# Substitutions in a nanobody against UDP-N-acetyl-D-glucosamine 6-dehydrogenase

Target sequence: MPEFVVDNTMKLLNEQKKAMNGSKVLLMGVAYKKDIDDMRESPALKVIEHLEKNGAEVIYNDPYVPEFKHNGKEYISVEWEKAIDDADIVLITTDHSCYNYEEMVKRAKIFYDTRNASKDVKNNREKIHKL

Starting nanobody sequence: EVQLVESGGGLVKPGGSLRLSCAASGFTFSDSALAWFRQAPGKEREFVSAIFAKGITYYADSVKGRFTISRDNAKNSLYLQMNSLRAEDTAVYYCAASSLGGFSSRFDYWGQGTLVTVSS

Here is the predicted structure of the unmutated complex.
Amino acid sequence: MPEFVVDNTMKLLNEQKKAMNGSKVLLMGVAYKKDIDDMRESPALKVIEHLEKNGAEVIYNDPYVPEFKHNGKEYISVEWEKAIDDADIVLITTDHSCYNYEEMVKRAKIFYDTRNASKDVKNNREKIHKL
Amino acid sequence: EVQLVESGGGLVKPGGSLRLSCAASGFTFSDSALAWFRQAPGKEREFVSAIFAKGITYYADSVKGRFTISRDNAKNSLYLQMNSLRAEDTAVYYCAASSLGGFSSRFDYWGQGTLVTVSS
């Protein structure tokens, strides 16, 4: 599943004439489930690994996981509101209920929702790409 | 070879100030995300502050309003201005950089650290 998400992210970027190498990805959520701080078996870790291996620059946000270590590297959560305008794509991997999805879809250049987190978004629905 | 060399640590009284510097070489500084982390004796290393290539900054809650991160791309230098220091700020402070560019929350280049001691 992580490989499919990354392949589809590459296709979405390509449709906007952007290579994954050097692309700026804002990844929303790394917790295993919505509204918890558990990362065990989280598919987001594999997604991050594959994105980075393909040369993407990845910032993540997760209010329940402010930082984590993975393979000896330190990752920090960044305020998504500050990062979103520079991101080439916003990728939802955990559907935390505290996220303002309406604002994310409005501001994102590309919005890729792998969790149906945007089901109640009313405006800009043409920008929403689903799994 | 990537090098990050911290300086400016020392002994300071509670309520005091220090300014940390980090001199960087061996990578394209202006294109990199940069951060400060700290480690108190017997504790895990923790995030303090980050600054990304476009100048966006982020701070741990424990230091917001007291610490200011900045970068000088012309001098390949990262700074941390620490004001209103408290005993719990005592730690070795590490300069860090991302090998993946200026829009990355992953930090994998590290300096050797500079000691800050906040004590009466």

The target came from a bacterial UDP-N-acetyl-D-glucosamine 6-dehydrogenase. The site lay mostly on strands, where the target's hydrophobic Ile59, Ile76 and Val78 sat among charged residues such as Glu52, Glu74, Glu79, Lys82 and Asp86. The nanobody met it with framework residues and two binding loops, CDR2 and CDR3.

Nothing was tested at the bench, so all structures and effects on binding are model predictions. Each trial altered the working design, the best found so far, and was compared with it. Residues are numbered sequentially along each chain.

## Trial 1: Asp108 to Tyr

Changing Asp108 to Tyr in CDR3 gave a much poorer predicted binder. Both side chains rested against target Lys73, but binder Phe103 lost its backbone hydrogen bond with target Val58 and its contact with target Ala83. The bulky ring may have disturbed how the loop was seated.

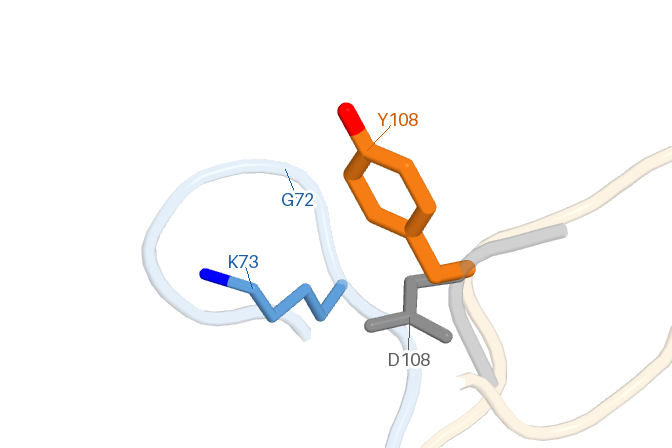
Binder Asp108 to Tyr beside target Gly72 and Lys73, with the old side chain gray, the new one orange and target residues blue. Throughout, dashed lines are the polar contacts of just the one model drawn; the discussion ignores those that don't recur across predictions.

## Trial 2: Ile56 to Phe and Tyr58 to His

With Ile56 changed to Phe and Tyr58 to His, both in CDR2, the nanobody ranked higher and became the working design. Ile56 had touched only Lys82 on the target, whereas Phe56 also reached Ile59, Val78 and Ala83. His58 kept the tyrosine's contact with target Glu79, added Val78, and formed hydrogen bonds to Glu79 and the Ser77 backbone. Wider nonpolar coverage and better polar pairing could both have helped, but the trial did not separate them.

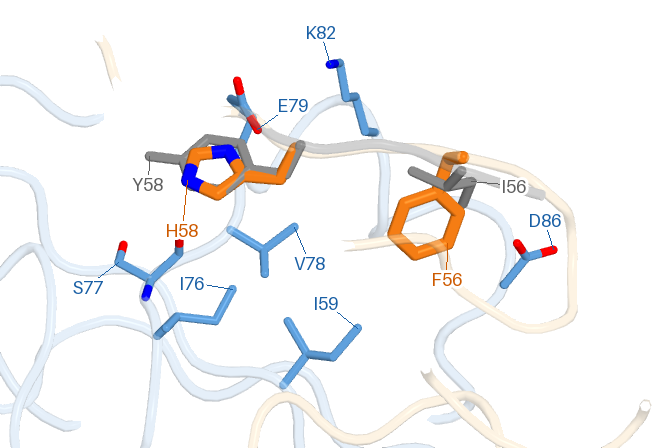
Binder Ile56 to Phe and Tyr58 to His, with target Ile59, Ser77, Val78, Glu79 and Lys82.

## Trial 3: Phe52 to Val

Substituting Phe52 to Val in CDR2 was predicted to diminish binding sharply. The ring had lain against target Ile59 and Val78, while valine made no lasting contact. Binder Phe56 also lost target Ile59, and binder His58 lost its hydrogen bond to target Glu79. Phe52 therefore seemed both to cover the hydrophobic patch and to support its neighbors.

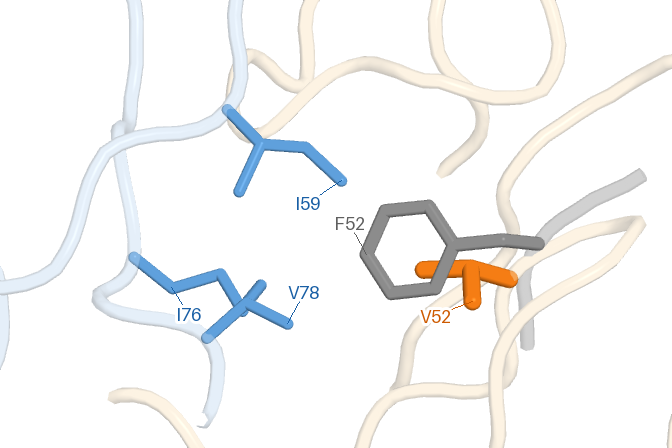
Binder Phe52 to Val, with target Ile59, Ile76 and Val78.

## Trial 4: Ala50 to Val and Ser104 to Met

The combination of Ala50 to Val in CDR2 and Ser104 to Met in CDR3 ranked far lower. Ala50 had only grazed target Ile76, as Ser104 had target Val58 and Ile59. With both enlarged, the model could not place the nanobody reliably. Crowding at either position was plausible, since a residue with little contact may still have little room.

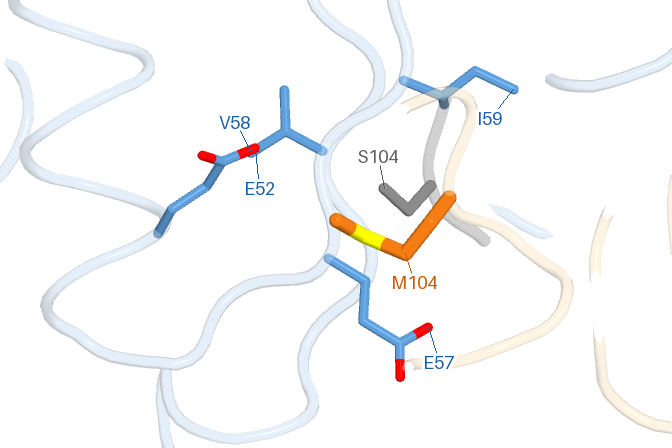
Binder Ser104 to Met, with target Glu52, Glu57, Val58 and Ile59.

## Trial 5: Ser105 to Tyr

Changing Ser105 to Tyr in CDR3 left the design much less likely to bind, by the model. Serine had paired its backbone with target Val58 and Ile76, hydrogen-bonded to the backbone of target Tyr60 and Ile76, and nestled against Ile59 and Ile76. No dependable arrangement emerged with tyrosine, whose ring probably could not fit so close to the target's main chain.

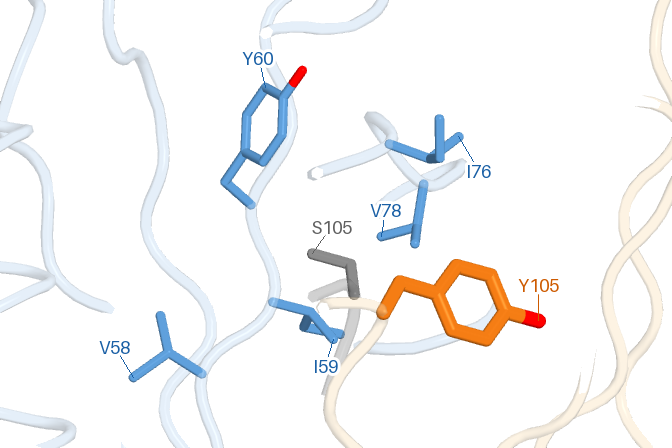
Binder Ser105 to Tyr, with target Val58, Ile59, Tyr60 and Ile76.

## Trial 6: Phe103 to Thr and Asp108 to Trp

The CDR3 variant combining Phe103 to Thr with Asp108 to Trp greatly underperformed in silico. Phe103 had sat among target Lys24, Val25, Glu57, Ile59, Ala83, Asp86 and Ala87. Threonine merely brushed this region, and Trp108 found no steady partner in place of target Lys73. The nanobody shifted, taking its framework residues Phe37 and Phe47 off target Ile76. Losing the Phe103 ring was a likely cause, although trial 1 suggested that a large aromatic residue at 108 could also be costly.

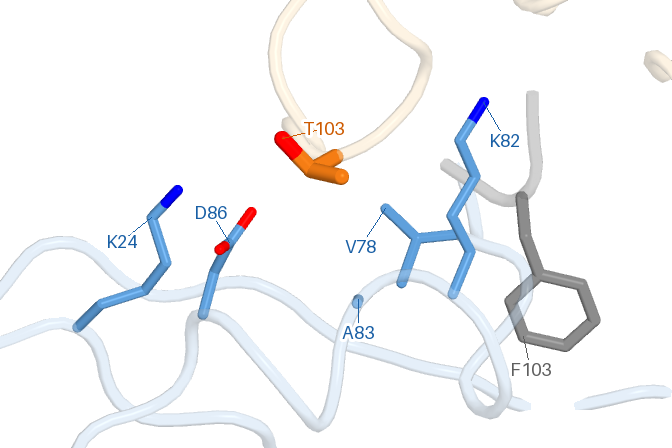
Binder Phe103 to Thr near target Lys24, Val78, Lys82, Ala83 and Asp86, with the old binder overlaid on the new pose.

## Trial 7: His58 to Tyr and Phe103 to Gly

Returning His58 to Tyr while changing Phe103 to Gly produced a far poorer predicted binder. Glycine kept a backbone hydrogen bond to target Glu57 but none of the ring's packing. Tyr58 touched target Val78, Glu79 and Lys82 without histidine's hydrogen bonds, and binder Phe56 lost target Ile59, Lys82 and Ala83. Salt bridges formed from binder Lys54 and Lys64 to target Asp86 and Glu79, respectively, but apparently could not offset these losses.

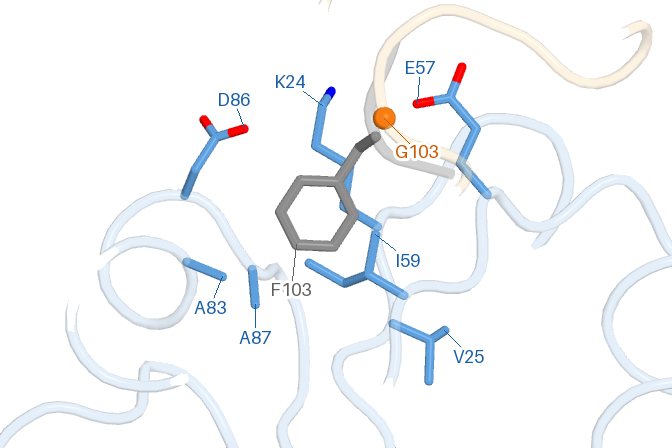
Binder Phe103 to Gly, with target Lys24, Val25, Glu57, Ile59, Ala83, Asp86 and Ala87.

## Trial 8: Phe52 to Leu

The substitution of Phe52 to Leu ranked far below the working design. Leucine scarcely reached target Ile59 and no longer met Val78. Binder Phe56 gained target Asp86 but, as in trial 3, left Ile59, and binder His58 again lost its hydrogen bond to target Glu79. Hydrophobic character alone seemed insufficient here without the reach and flat face of the ring.

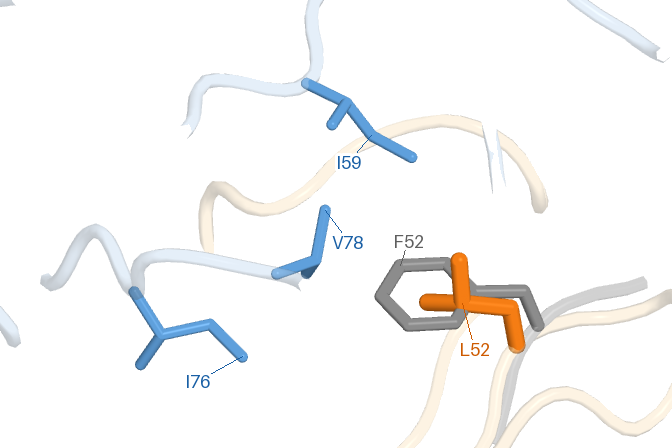
Binder Phe52 to Leu, with target Ile59, Ile76 and Val78.

## Trial 9: Thr57 to Leu and Gly102 to Ser

Together, Thr57 to Leu in CDR2 and Gly102 to Ser in CDR3 were predicted to diminish binding. Their respective backbone hydrogen bonds to target Lys82 and Glu57 survived. Elsewhere, binder Lys64 gained a salt bridge with target Glu79, and binder Ser105 moved its packing from target Ile59 and Ile76 to Tyr60. These contacts did not clearly explain the decline.

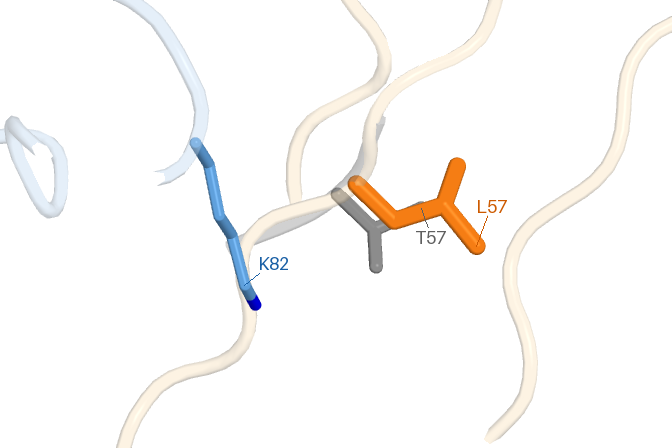
Binder Thr57 to Leu beside target Lys82.

## Trial 10: Phe107 to Ile

After Phe107 was changed to Ile in CDR3, the model judged the nanobody far less likely to bind. Phe107 had paired its backbone with target Glu74 and leaned on target Ile76. The variant's position on the target was too uncertain to interpret. Isoleucine branches close to the backbone and may have fitted poorly where binder Phe37, Phe47 and Phe107 had converged on target Ile76.

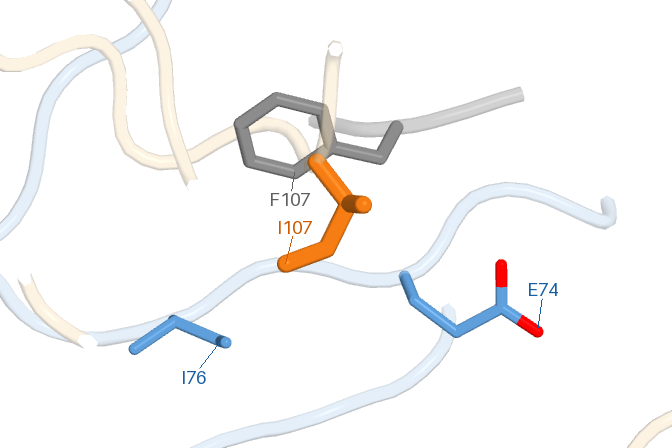
Binder Phe107 to Ile, with target Glu74 and Ile76.

## Trial 11: Phe56 to Asp

The Phe56 to Asp variant underperformed in silico by a wide margin. Packing against target Ile59, Val78, Lys82 and Ala83 disappeared, and the new carboxylate lay near the negative charge of target Asp86. Binder His58 also lost its hydrogen bond to target Glu79. Lost nonpolar contact and charge repulsion probably acted together.

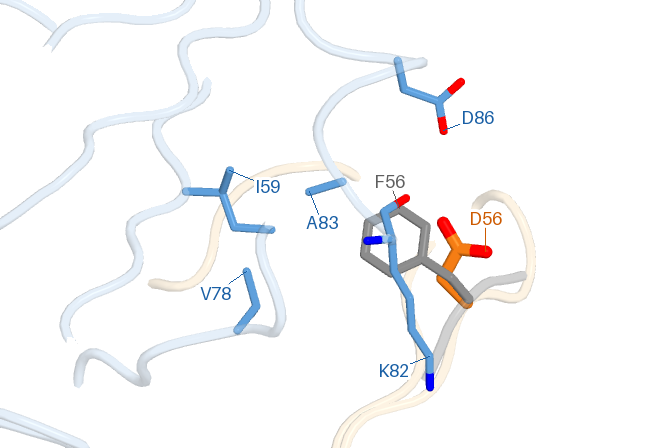
Binder Phe56 to Asp, with target Ile59, Val78, Lys82, Ala83 and Asp86.

## Trial 12: Leu100 to Ile

Changing Leu100 to Ile in CDR3 was predicted to boost binding, and Ile100 joined Phe56 and His58 in the working design. Leucine had touched target Glu52, while isoleucine reached Glu57 as well. Its different branching may have better suited the nonpolar stems of these glutamates. Binder Arg106 also came near the like charge of target Lys73. Binder Ser105 shifted its packing just as in trial 9, so that shift alone was unlikely to explain either outcome.

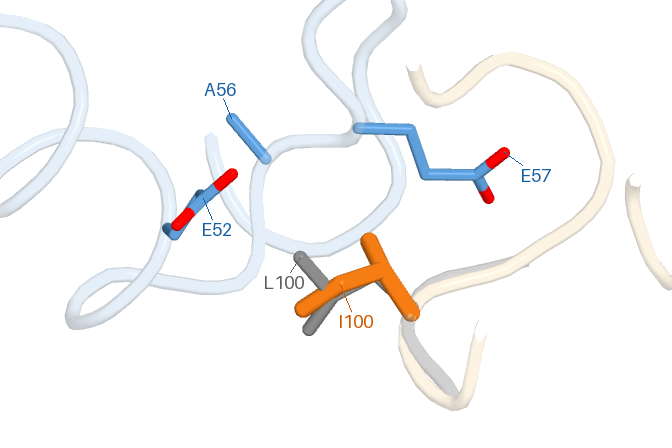
Binder Leu100 to Ile, with target Glu52, Ala56 and Glu57.

## Trial 13: Arg106 to Asn

Substituting Arg106 to Asn in CDR3 gave a poorer predicted binder. Arginine had formed a salt bridge with target Glu52 and lain against Glu52, Lys73 and Tyr75. Asparagine still touched the latter two and hydrogen-bonded to Glu52 and Tyr75. The salt bridge and longer side chain appeared to be worth more than these bonds, even with the target's positive Lys73 nearby.

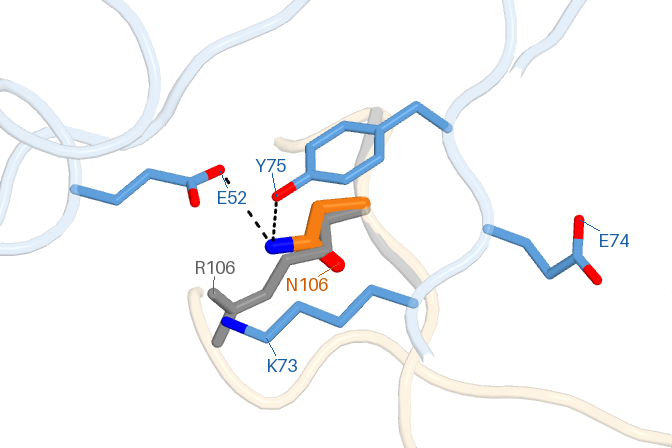
Binder Arg106 to Asn, with target Glu52, Lys73, Glu74 and Tyr75.

## Trial 14: His58 to Phe

With His58 changed to Phe, the design ranked lower. Phenylalanine contacted target Ser77, Val78 and Glu79 but could not reproduce histidine's hydrogen bonds to Ser77 and Glu79. Binder Phe56 lost target Val78, while binder Lys64 gained a salt bridge with target Glu79. This single substitution suggested that histidine's ring nitrogens contributed something packing could not replace.

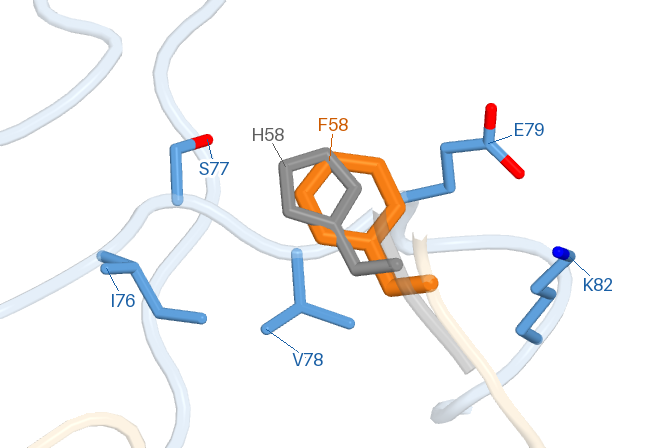
Binder His58 to Phe, with target Ser77, Val78, Glu79 and Lys82.

## Trial 15: Phe52 to Thr and Gly101 to Arg

The pairing of Phe52 to Thr in CDR2 with Gly101 to Arg in CDR3 underperformed severely in silico. Phe52 had covered target Ile59 and Val78, and Gly101 had lightly touched target Glu57. The model found no trustworthy complex for the variant. Loss of the ring fitted the pattern of trials 3 and 8, although replacing a flexible glycine with a long, charged residue may also have mattered.

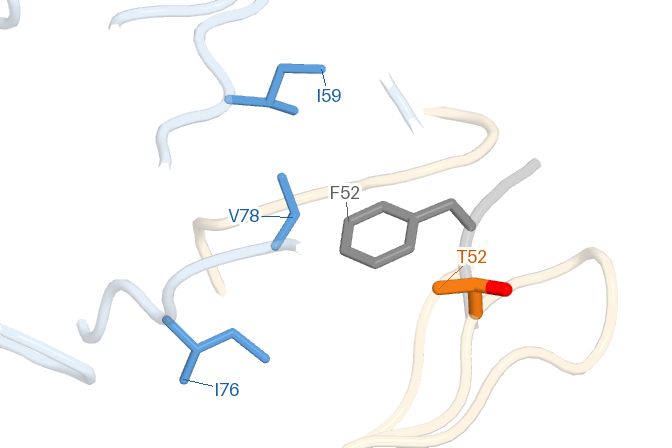
Binder Phe52 to Thr, with target Ile59, Ile76 and Val78.

## The design with Ile56 to Phe, Tyr58 to His and Leu100 to Ile

The best design was the one from trial 12. It ranked far higher than the starting nanobody, and its interface was predicted with confidence.

Final sequence: EVQLVESGGGLVKPGGSLRLSCAASGFTFSDSALAWFRQAPGKEREFVSAIFAKGFTHYADSVKGRFTISRDNAKNSLYLQMNSLRAEDTAVYYCAASSIGGFSSRFDYWGQGTLVTVSS

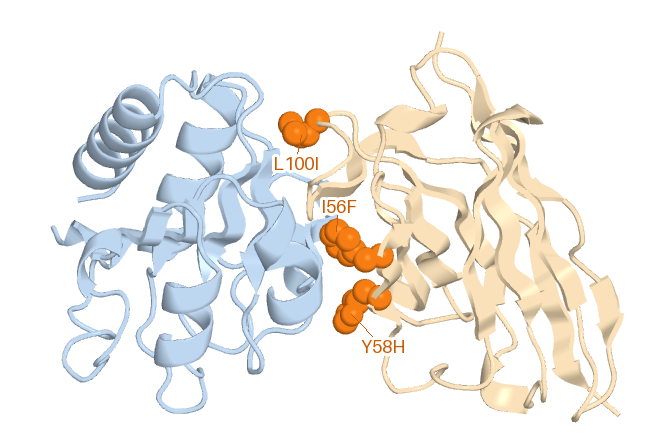
The whole final complex, with the target pale blue, the binder pale orange and side chains that differ from the start as orange spheres.

## What this target wants from a binder

The predictions favored phenylalanine at binder positions 52, 56, 103 and 107, covering the nonpolar surface around target Ile59, Ile76, Val78 and Ala83. Around that core, they favored specific polar partners: binder His58 for target Ser77 and Glu79, the small Ser105 for the target's backbone, and the positive Arg106 for target Glu52. Isoleucine was preferred to leucine at binder position 100. The framework's Phe37, Arg45, Phe47 and Trp110 completed the interface around target Glu74 and Ile76, but were never varied.

The predictions argued against replacing those core rings with smaller side chains, placing an acid near target Asp86, or adding a bulky ring at binder position 105 or 108. Enlargements at binder positions 50, 57, 101, 102 and 104 appeared only in paired substitutions that ranked lower, so their individual effects remained unresolved.